# Tuning a nanobody against MutT

The nanobody covers a patch of helices, strands and loops on the DNA mismatch repair protein MutT from Cloacibacillus, where charged side chains lie among hydrophobic ones. All structures and outcomes here are computed predictions, and none has been checked by experiment.

Target sequence: MAEIWDLYDGNGKRTGGTMTRGEAVPRGFFTLSASAWITDGRGRYIISKRHPAKKFPNLWECTGGGALSGESGLEAAVREVREELGIILAPREGRLIYRTRRDEYRDFYEAWLFRAAVPISSLALQPEEVTEARWASLDEIKSMRKSGLLHPLLDYLDELPS

Starting nanobody: QVQLQESGGGLVQPGGSLRLSCAASGLTFSDYAMGWFRQAPGKEREFVAMIWRSPSLTDYADSVKGRFTISRDNGKNTVYLQMDSLKPEDTAVYYCAALDLDKGVNVTDEDNYSWGQGTQVTVSS

Co-folded model of the target and the binder:
Amino acid sequence: MAEIWDLYDGNGKRTGGTMTRGEAVPRGFFTLSASAWITDGRGRYIISKRHPAKKFPNLWECTGGGALSGESGLEAAVREVREELGIILAPREGRLIYRTRRDEYRDFYEAWLFRAAVPISSLALQPEEVTEARWASLDEIKSMRKSGLLHPLLDYLDELPS
Amino acid sequence: QVQLQESGGGLVQPGGSLRLSCAASGLTFSDYAMGWFRQAPGKEREFVAMIWRSPSLTDYADSVKGRFTISRDNGKNTVYLQMDSLKPEDTAVYYCAALDLDKGVNVTDEDNYSWGQGTQVTVSS
């Protein structure tokens, strides 16, 4: 199923144009990607392991993906968490912790923080995307990054609250 | 410059209904999340309801769930709040609020919102 993405200008405003996922992003335009970090409020975060068939196979990350046409980054983060983990987040409770423009990837990227104290056993993992999920402390996540076990684009870990 | 104008407030008996409207200008309306907040005398302003760009995605304060419904009409640049089963504790000035979701700002920081002037809702017997 082809996803439709909005095109953004270099200042992060929607242009009214769109593209199909998998096409080259037109020069001068950007897409939008968003991730959600879910904390228990005690210094731990949910991380999930990427399916072996995906790019960066078997690496750990926070849940995220490309914003569909009509979505903000916040809405995309909430949808991706519902789809990949089965958690229903309230968008109003999200806090933006990191936003950047990634010229190499031709997108804007947003990381959103939510609080939800849910047991891992209650998650409904999307099997084609995620093979495992767990709680991890920030120190553990930083250690995983140093060991090459974390998705390499998660390079903003100091922005996460301890 | 974003401008928000509320209307539809008034006096109503407990159990009654009102529909608030908020007309917006100076914005590309479909880019904004739209919301309603309220402030009772002597209290801090509190969240009531929010509707996102995806109009099926809404948030409500616990105190109004099941009684209030937020909706939007992007063709009219207008957000609505249908208030049913009104209670005296719903008495407040109701404010329309707008947040530009493309600016990457925190949704919990009310300084990032544009605000209307408010409309009074009074629920009394």
């Amino acid at each position: 199923m082809a996803e439709i993405w909005d095109l953004y200008d270099g200042n992060g405003k929607r242009t009214g144009g769109t593209m199909t996922r998998g096409e080259a992003v037109p020069r001068g335009f950007f897409t939008l990607s968003a991730s959600a970090w879910i904390t228990d409020g005690r210094g731990r975060y949910i991380i999930s392991k990427r399916h072996p068939a995906k790019k960066f196979p078997n690496l750990w990350e926070c849940t995220g993906g490309g914003a569909l046409s009509g979505e903000s980054g916040l809405e995309a983060a909430v949808r991706e968490v519902r789809e990949e983990l089965g958690i229903i987040l309230a968008p109003r409770e999200g806090r933006l912790i990191y936003r950047t423009r990634r010229d190499e990837y031709r997108d804007f990227y947003e990381a959103w923080l939510f609080r939800a104290a849910v047991p891992i056993s209650s998650l409904a993992l999307q099997p084609e995307e995620v093979t495992e999920a767990r709680w991890a402390s920030l120190d553990e996540i930083k250690s995983m990054r140093k060991s090459g076990l974390l998705h390499p684009l998660l390079d903003y870990l100091d922005e996460l609250p301890s | 410059q974003v401008q928000l104008q509320e209307s539809g407030g008034g006096l109503v008996q407990p159990g009654g209904s009102l529909r608030l409207s908020c007309a917006a200008s100076g914005l590309t309306f479909s880019d904004y999340a739209m919301g309603w907040f309220r402030q009772a005398p002597g209290k801090e302003r509190e969240f009531v309801a929010m509707i996102w760009r995806s109009p099926s995605l809404t948030d409500y304060a616990d105190s109004v769930k099941g009684r209030f419904t937020i909706s939007r009409d992007n063709g009219k640049n207008t957000v609505y709040l249908q208030m049913d089963s009104l209670k005296p504790e719903d008495t407040a000035v109701y404010y329309c609020a707008a947040l530009d979701l493309d600016k990457g700002v925190n949704v919990t920081d009310e300084d990032n919102y544009s605000w209307g002037q408010g409309t009074q809702v009074t629920v009394s017997s």

Residues are numbered sequentially along each chain, without an antibody scheme. Of the nanobody's three binding loops, CDR1 starts beside target K13 and R14, CDR2 lies mainly against target E75, P91 and R92, and CDR3 reaches from target K13 to L96. Every mutation is made in the nanobody, and each trial is built on and compared with the running best.

Trial 1. Problem: What does N106S in CDR3 do? Solution: It is predicted to be harmless, but brings no gain and is not kept. Serine retains asparagine's hydrogen bond to the backbone of target L96 while giving up the packing against target R95 and L96. That packing therefore seems dispensable, though a new contact between nanobody V107 and target G94 may compensate.

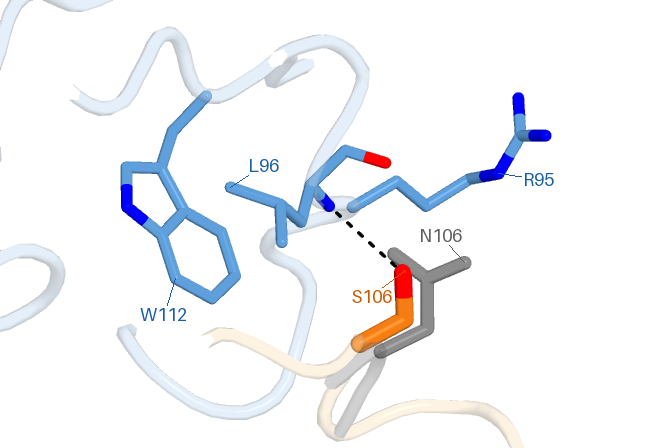
N106S is shown near target R95, L96 and W112, with the old side chain gray, the new one orange and target residues blue. Dashes in these pictures mark polar contacts in a single prediction; some don't hold up in repeat predictions, and the text doesn't count them.

Trial 2. Problem: How does D59G + N106L fare? Solution: The pair is predicted to destabilize the complex greatly. Nanobody D59 in CDR2 and N106 normally hydrogen-bond to the target backbone at R92 and L96, respectively, and neither replacement has a side chain that can do so. The variant cannot be placed reliably, so this explanation is an inference and neither mutation can be singled out.

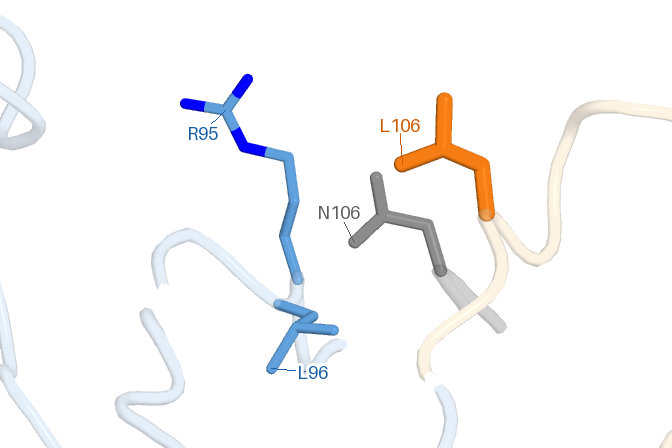
N106L is overlaid on the earlier pose, beside target R95 and L96.

Trial 3. Problem: What follows from R53H in CDR2? Solution: The prediction is that it is very harmful. Arginine rests against target R14 and S72, despite sharing the former's positive charge. Histidine leaves both and engages target E75, while nanobody S54 loses a hydrogen bond to that glutamate. The lost contacts apparently outweigh any relief from repulsion.

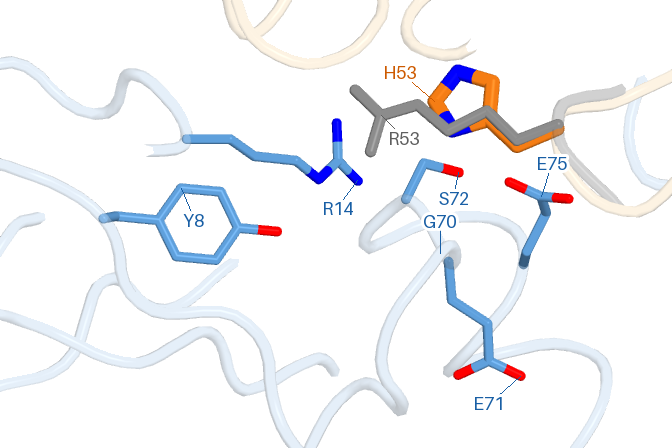
R53H appears with target R14, S72 and E75.

Trial 4. Problem: How does the complex respond to D102L in CDR3? Solution: This mutation is predicted to destabilize it. Aspartate only skims the surface, whereas leucine settles against target Y8, R14 and S72. However, nanobody R53 loses its contact with target S72, and nanobody D100 its salt bridge to target K13. Leucine may gain its place at its neighbours' expense.

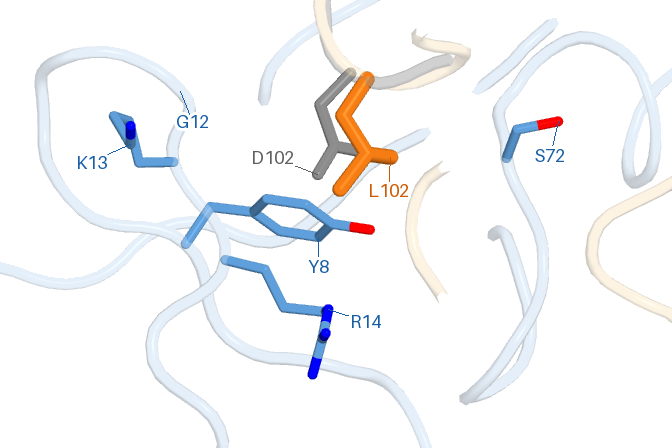
D102L is drawn among target Y8, K13, R14 and S72.

Trial 5. Problem: What is the effect of L57K in CDR2? Solution: Severe destabilization is predicted. Leucine lies against target E75 and P91, and with lysine no dependable binding arrangement emerges. A positive charge near a glutamate might look attractive, but the site probably depends on leucine's nonpolar packing.

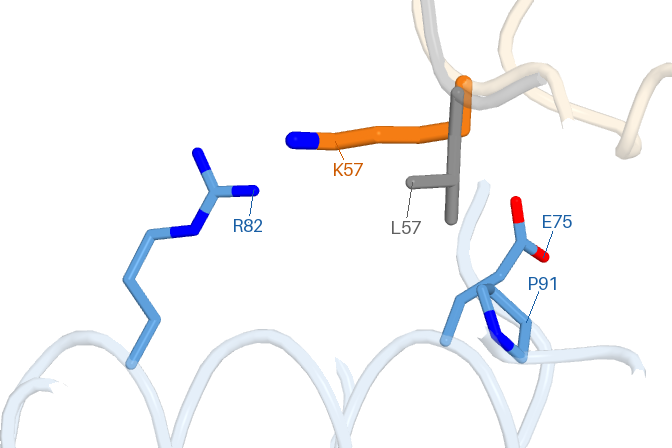
L57K is superimposed on the earlier pose, near target E75, R82 and P91.

Trial 6. Problem: What about L57N? Solution: It too is predicted to be very harmful, and the nanobody's placement is again uncertain. Asparagine is uncharged and near leucine in size, so the two trials together point to the loss of hydrophobic surface beside target P91.

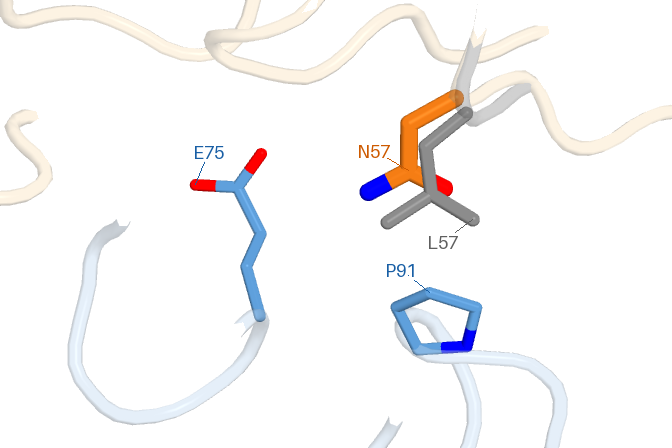
L57N is superimposed on the earlier pose, near target E75 and P91.

Trial 7. Problem: What happens with N106F? Solution: It is predicted to destabilize the complex sharply. The new contacts cannot be established, but a phenyl ring cannot replace the hydrogen bond to the backbone of target L96. Since serine is tolerated, this position seems to suit a small polar side chain.

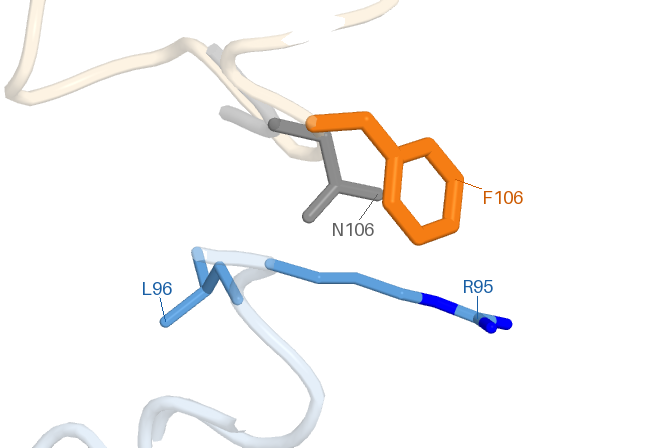
N106F is shown with target R95 and L96.

Trial 8. Problem: How does R53T compare with the running best? Solution: It is predicted to be harmful. Threonine adds hydrogen bonds to target E75 and the backbone of target G70, yet, like histidine, abandons the packing on target R14 and S72. Arginine's long reach may be what both replacements lack.

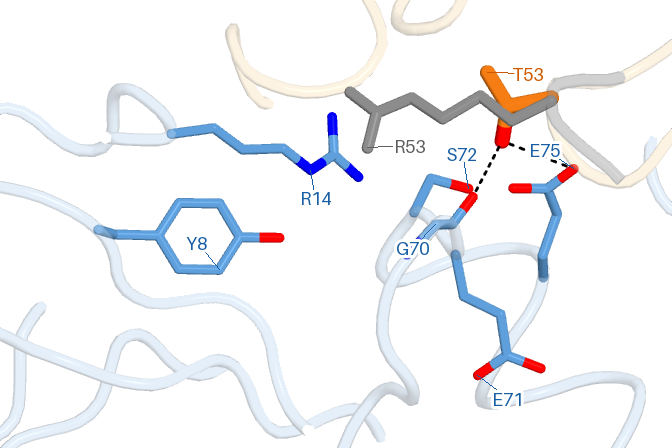
R53T appears with target R14, G70, S72 and E75.

Trial 9. Problem: What does V107P in CDR3 bring? Solution: It is predicted to stabilize the complex and becomes the running best. Proline keeps valine's contacts with target L74 and R92 and also reaches target W112. Its ring plausibly suits this hydrophobic spot well enough to offset the loss of the salt bridge between nanobody D100 and target K13.

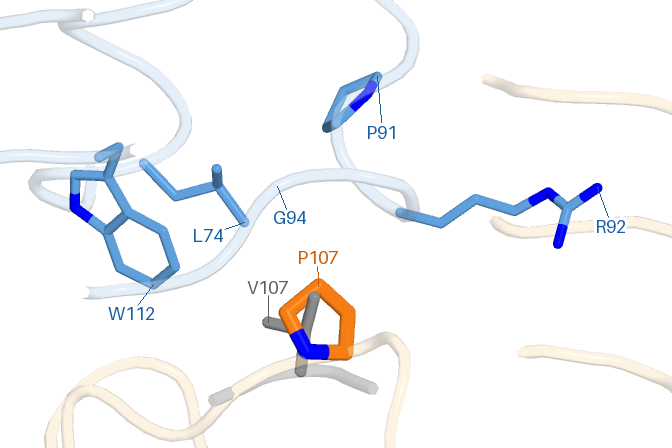
V107P is drawn among target L74, R92, G94 and W112.

Trial 10. Problem: What comes of D31W + V105W? Solution: Together they are predicted to be harmful. In CDR1, position 31 trades a salt bridge with target R14 for packing against it, while position 105 in CDR3 only grazes target W112, before and after. The lost charge pair is a plausible cause, although neither mutation is tried alone.

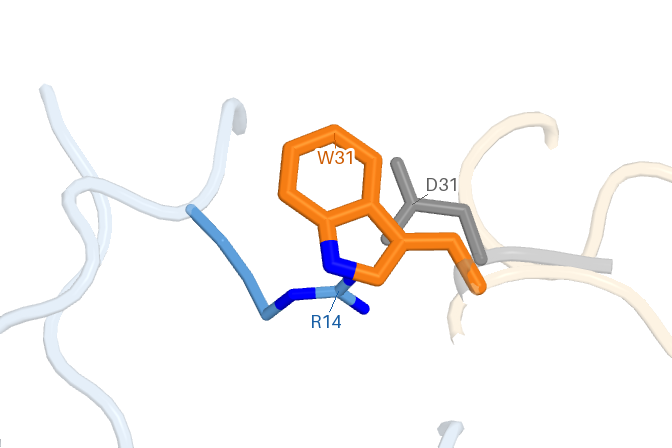
D31W is shown beside target R14.

Trial 11. Problem: How does K103T in CDR3 turn out? Solution: Predicted stability is about the same, and lysine stays. It has no lasting contact with the target, and threonine merely brushes target K13, so little appears to be at stake here.

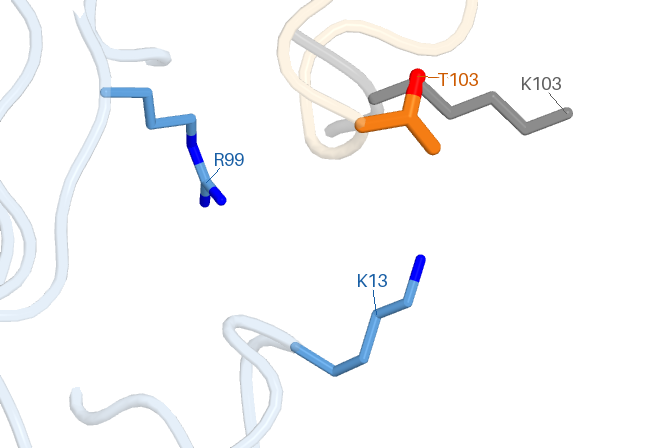
K103T appears with target K13 and R99.

Trial 12. Problem: What does W52H + N106E do? Solution: The combination is predicted to be severely harmful, and leaves no trustworthy pose. Nanobody W52 in CDR2 covers target L74, E75, P91 and R92. Histidine offers less surface, and glutamate may be unable to reproduce asparagine's hydrogen bond to the backbone of target L96. Either or both could be responsible.

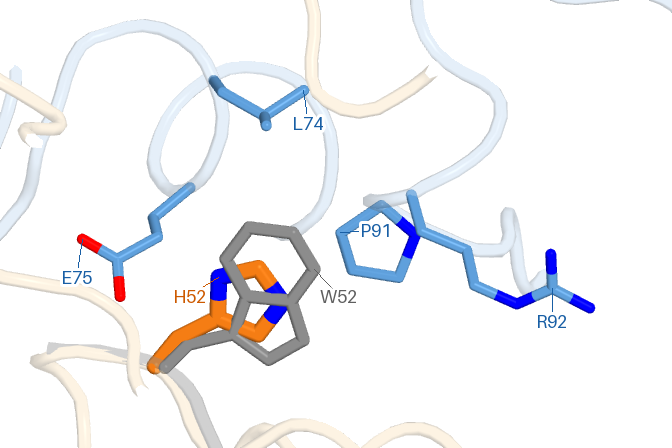
W52H is drawn among target L74, E75, P91 and R92.

Trial 13. Problem: What is the result of G104Q in CDR3? Solution: It is predicted to be helpful and joins V107P in the running best. Glycine makes only glancing contact with target L96, whereas glutamine lies against target R99. A long, neutral side chain can extend the interface toward an arginine without repelling it, which may explain the gain.

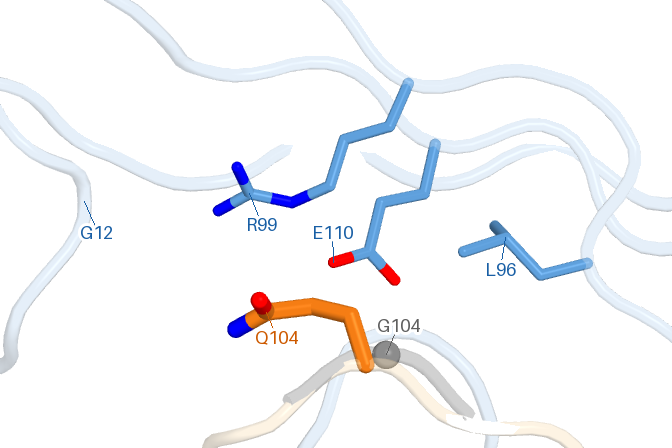
G104Q is shown with target G12, L96, R99 and E110.

Trial 14. Problem: How does T108P in CDR3 fare? Solution: A large loss of stability is predicted. Threonine touches target E93, but proline finds no steady partner. Nanobody P107 exchanges target L74 for R95, and hydrogen bonds vanish between nanobody S54 and target E75 and between nanobody N106 and target L96. A second consecutive proline probably reshapes the loop.

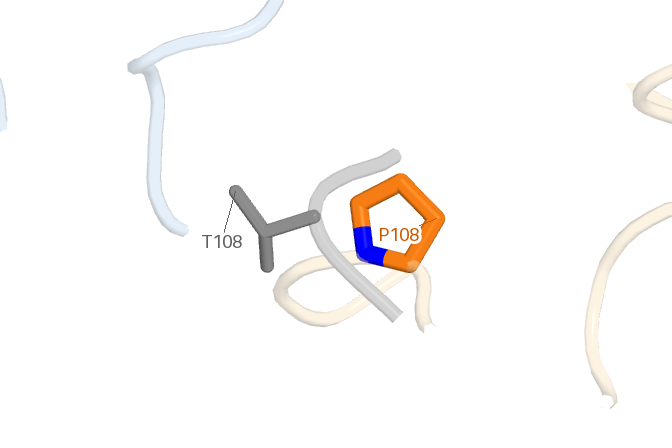
T108P is shown with the old nanobody overlaid on the new pose and no target residue near enough to draw.

Trial 15. Problem: What happens with W52Y + T108P? Solution: The pair is predicted to destabilize the complex. Tyrosine keeps target E75 and P91, loses target L74 and hydrogen-bonds to the backbone of target R92. Nanobody P108 now touches that arginine, and nanobody D59 switches from its backbone to a salt bridge with it. As in trial 14, nanobody S54 loses a hydrogen bond and P107 leaves target L74. The harm is milder than with T108P alone, suggesting that tyrosine partly compensates.

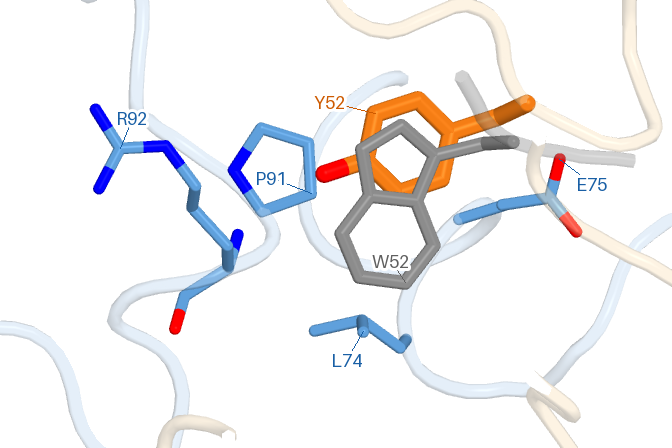
W52Y appears with target L74, E75, P91 and R92.

Trial 16. Problem: What follows from V105G? Solution: It is predicted to be harmless, and the running best is unchanged. Valine and glycine alike scarcely reach target W112, so this side chain seems to contribute little. Nanobody P107 loses a contact with target G94 at no evident cost.

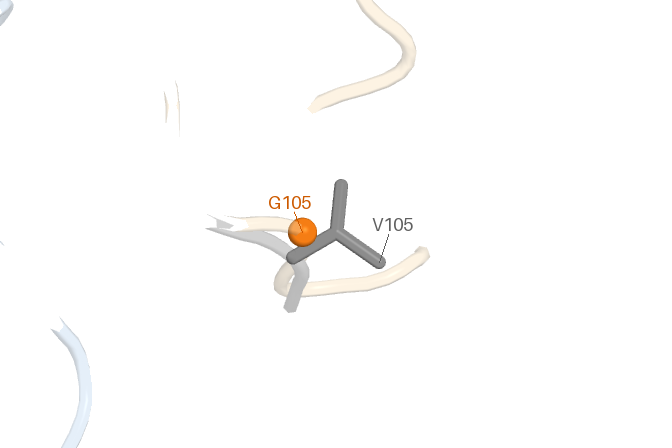
V105G is shown with no target residue near enough to draw.

Trial 17. Problem: What comes of W52Y + P107V? Solution: The pair is predicted to stabilize the complex and is carried forward, restoring the original valine. Tyrosine again hydrogen-bonds to the backbone of target R92, and both mutated positions give up target L74. Nanobody V107 keeps contact with target R92, nanobody T108 moves onto it from target E93, and nanobody E110 forms a salt bridge with it. This clustering around one arginine may explain the gain, which cannot be assigned to either mutation alone.

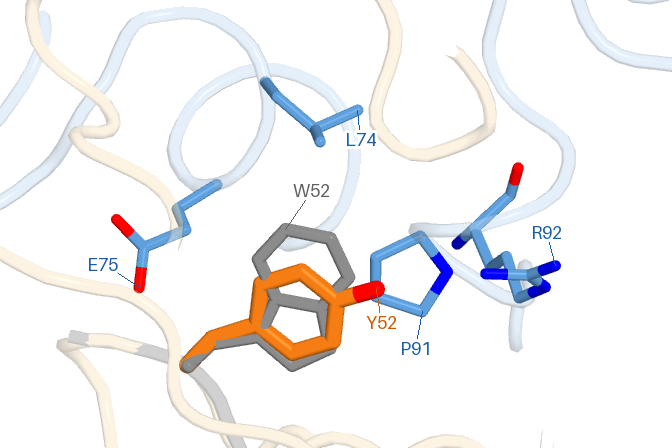
W52Y is drawn among target L74, E75, P91 and R92.

Trial 18. Problem: What is the effect of S54N + T108D? Solution: No real change in stability is predicted, and neither is kept. Position 54 holds target E75 through a backbone hydrogen bond, which survives the substitution. Position 108 swaps packing on target R92 for a salt bridge with target R95, possibly an even trade.

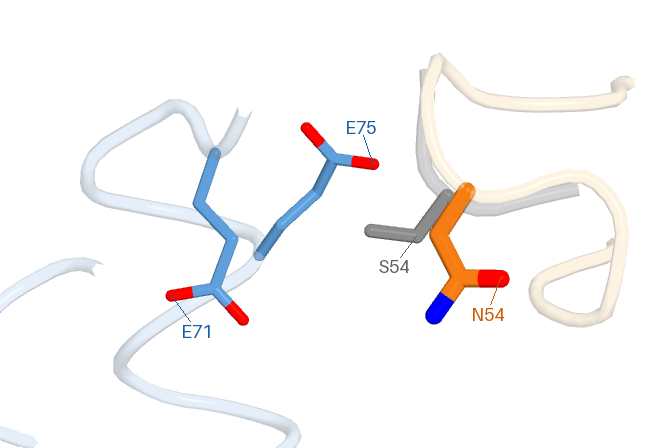
S54N is shown beside target E71 and E75.

The overall best is the design from trial 17. It differs from the start by W52Y + G104Q and is predicted to form a far more stable complex, with a confidently modelled interface.

Final nanobody: QVQLQESGGGLVQPGGSLRLSCAASGLTFSDYAMGWFRQAPGKEREFVAMIYRSPSLTDYADSVKGRFTISRDNGKNTVYLQMDSLKPEDTAVYYCAALDLDKQVNVTDEDNYSWGQGTQVTVSS

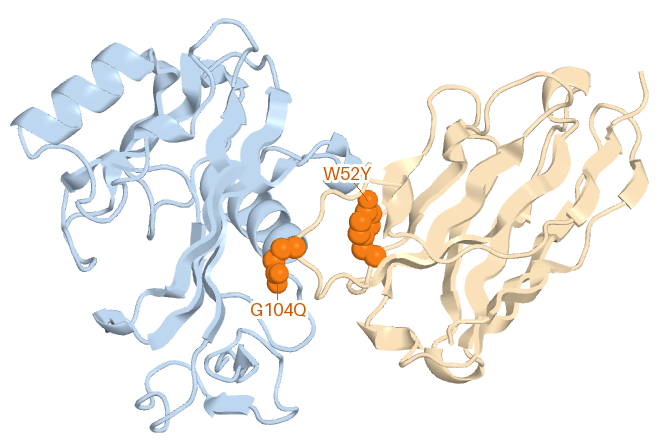
The whole final complex shows the target in pale blue, the nanobody in pale orange, and the W52Y and G104Q side chains as orange spheres.

The predictions favor a binder anchored around target E75, P91 and R92. In CDR2, that means a large aromatic residue at 52, with tyrosine able to bond to the target backbone, a long arginine at 53 and a hydrophobic leucine at 57. Nanobody D59, V107, T108, E110 and framework F47 surround target R92, while nanobody D31 and D102 pair with target R14. CDR3 does best with glutamine at 104, reaching target R99, and a small polar residue at 106 that bonds to the backbone of target L96.

The same predictions argue against polar residues at nanobody position 57, shorter ones at 53, leucine at 102, bulky hydrophobic ones at 106 and proline at 108. Positions 103 and 105 tolerate the smaller side chains tried, but gain nothing from them.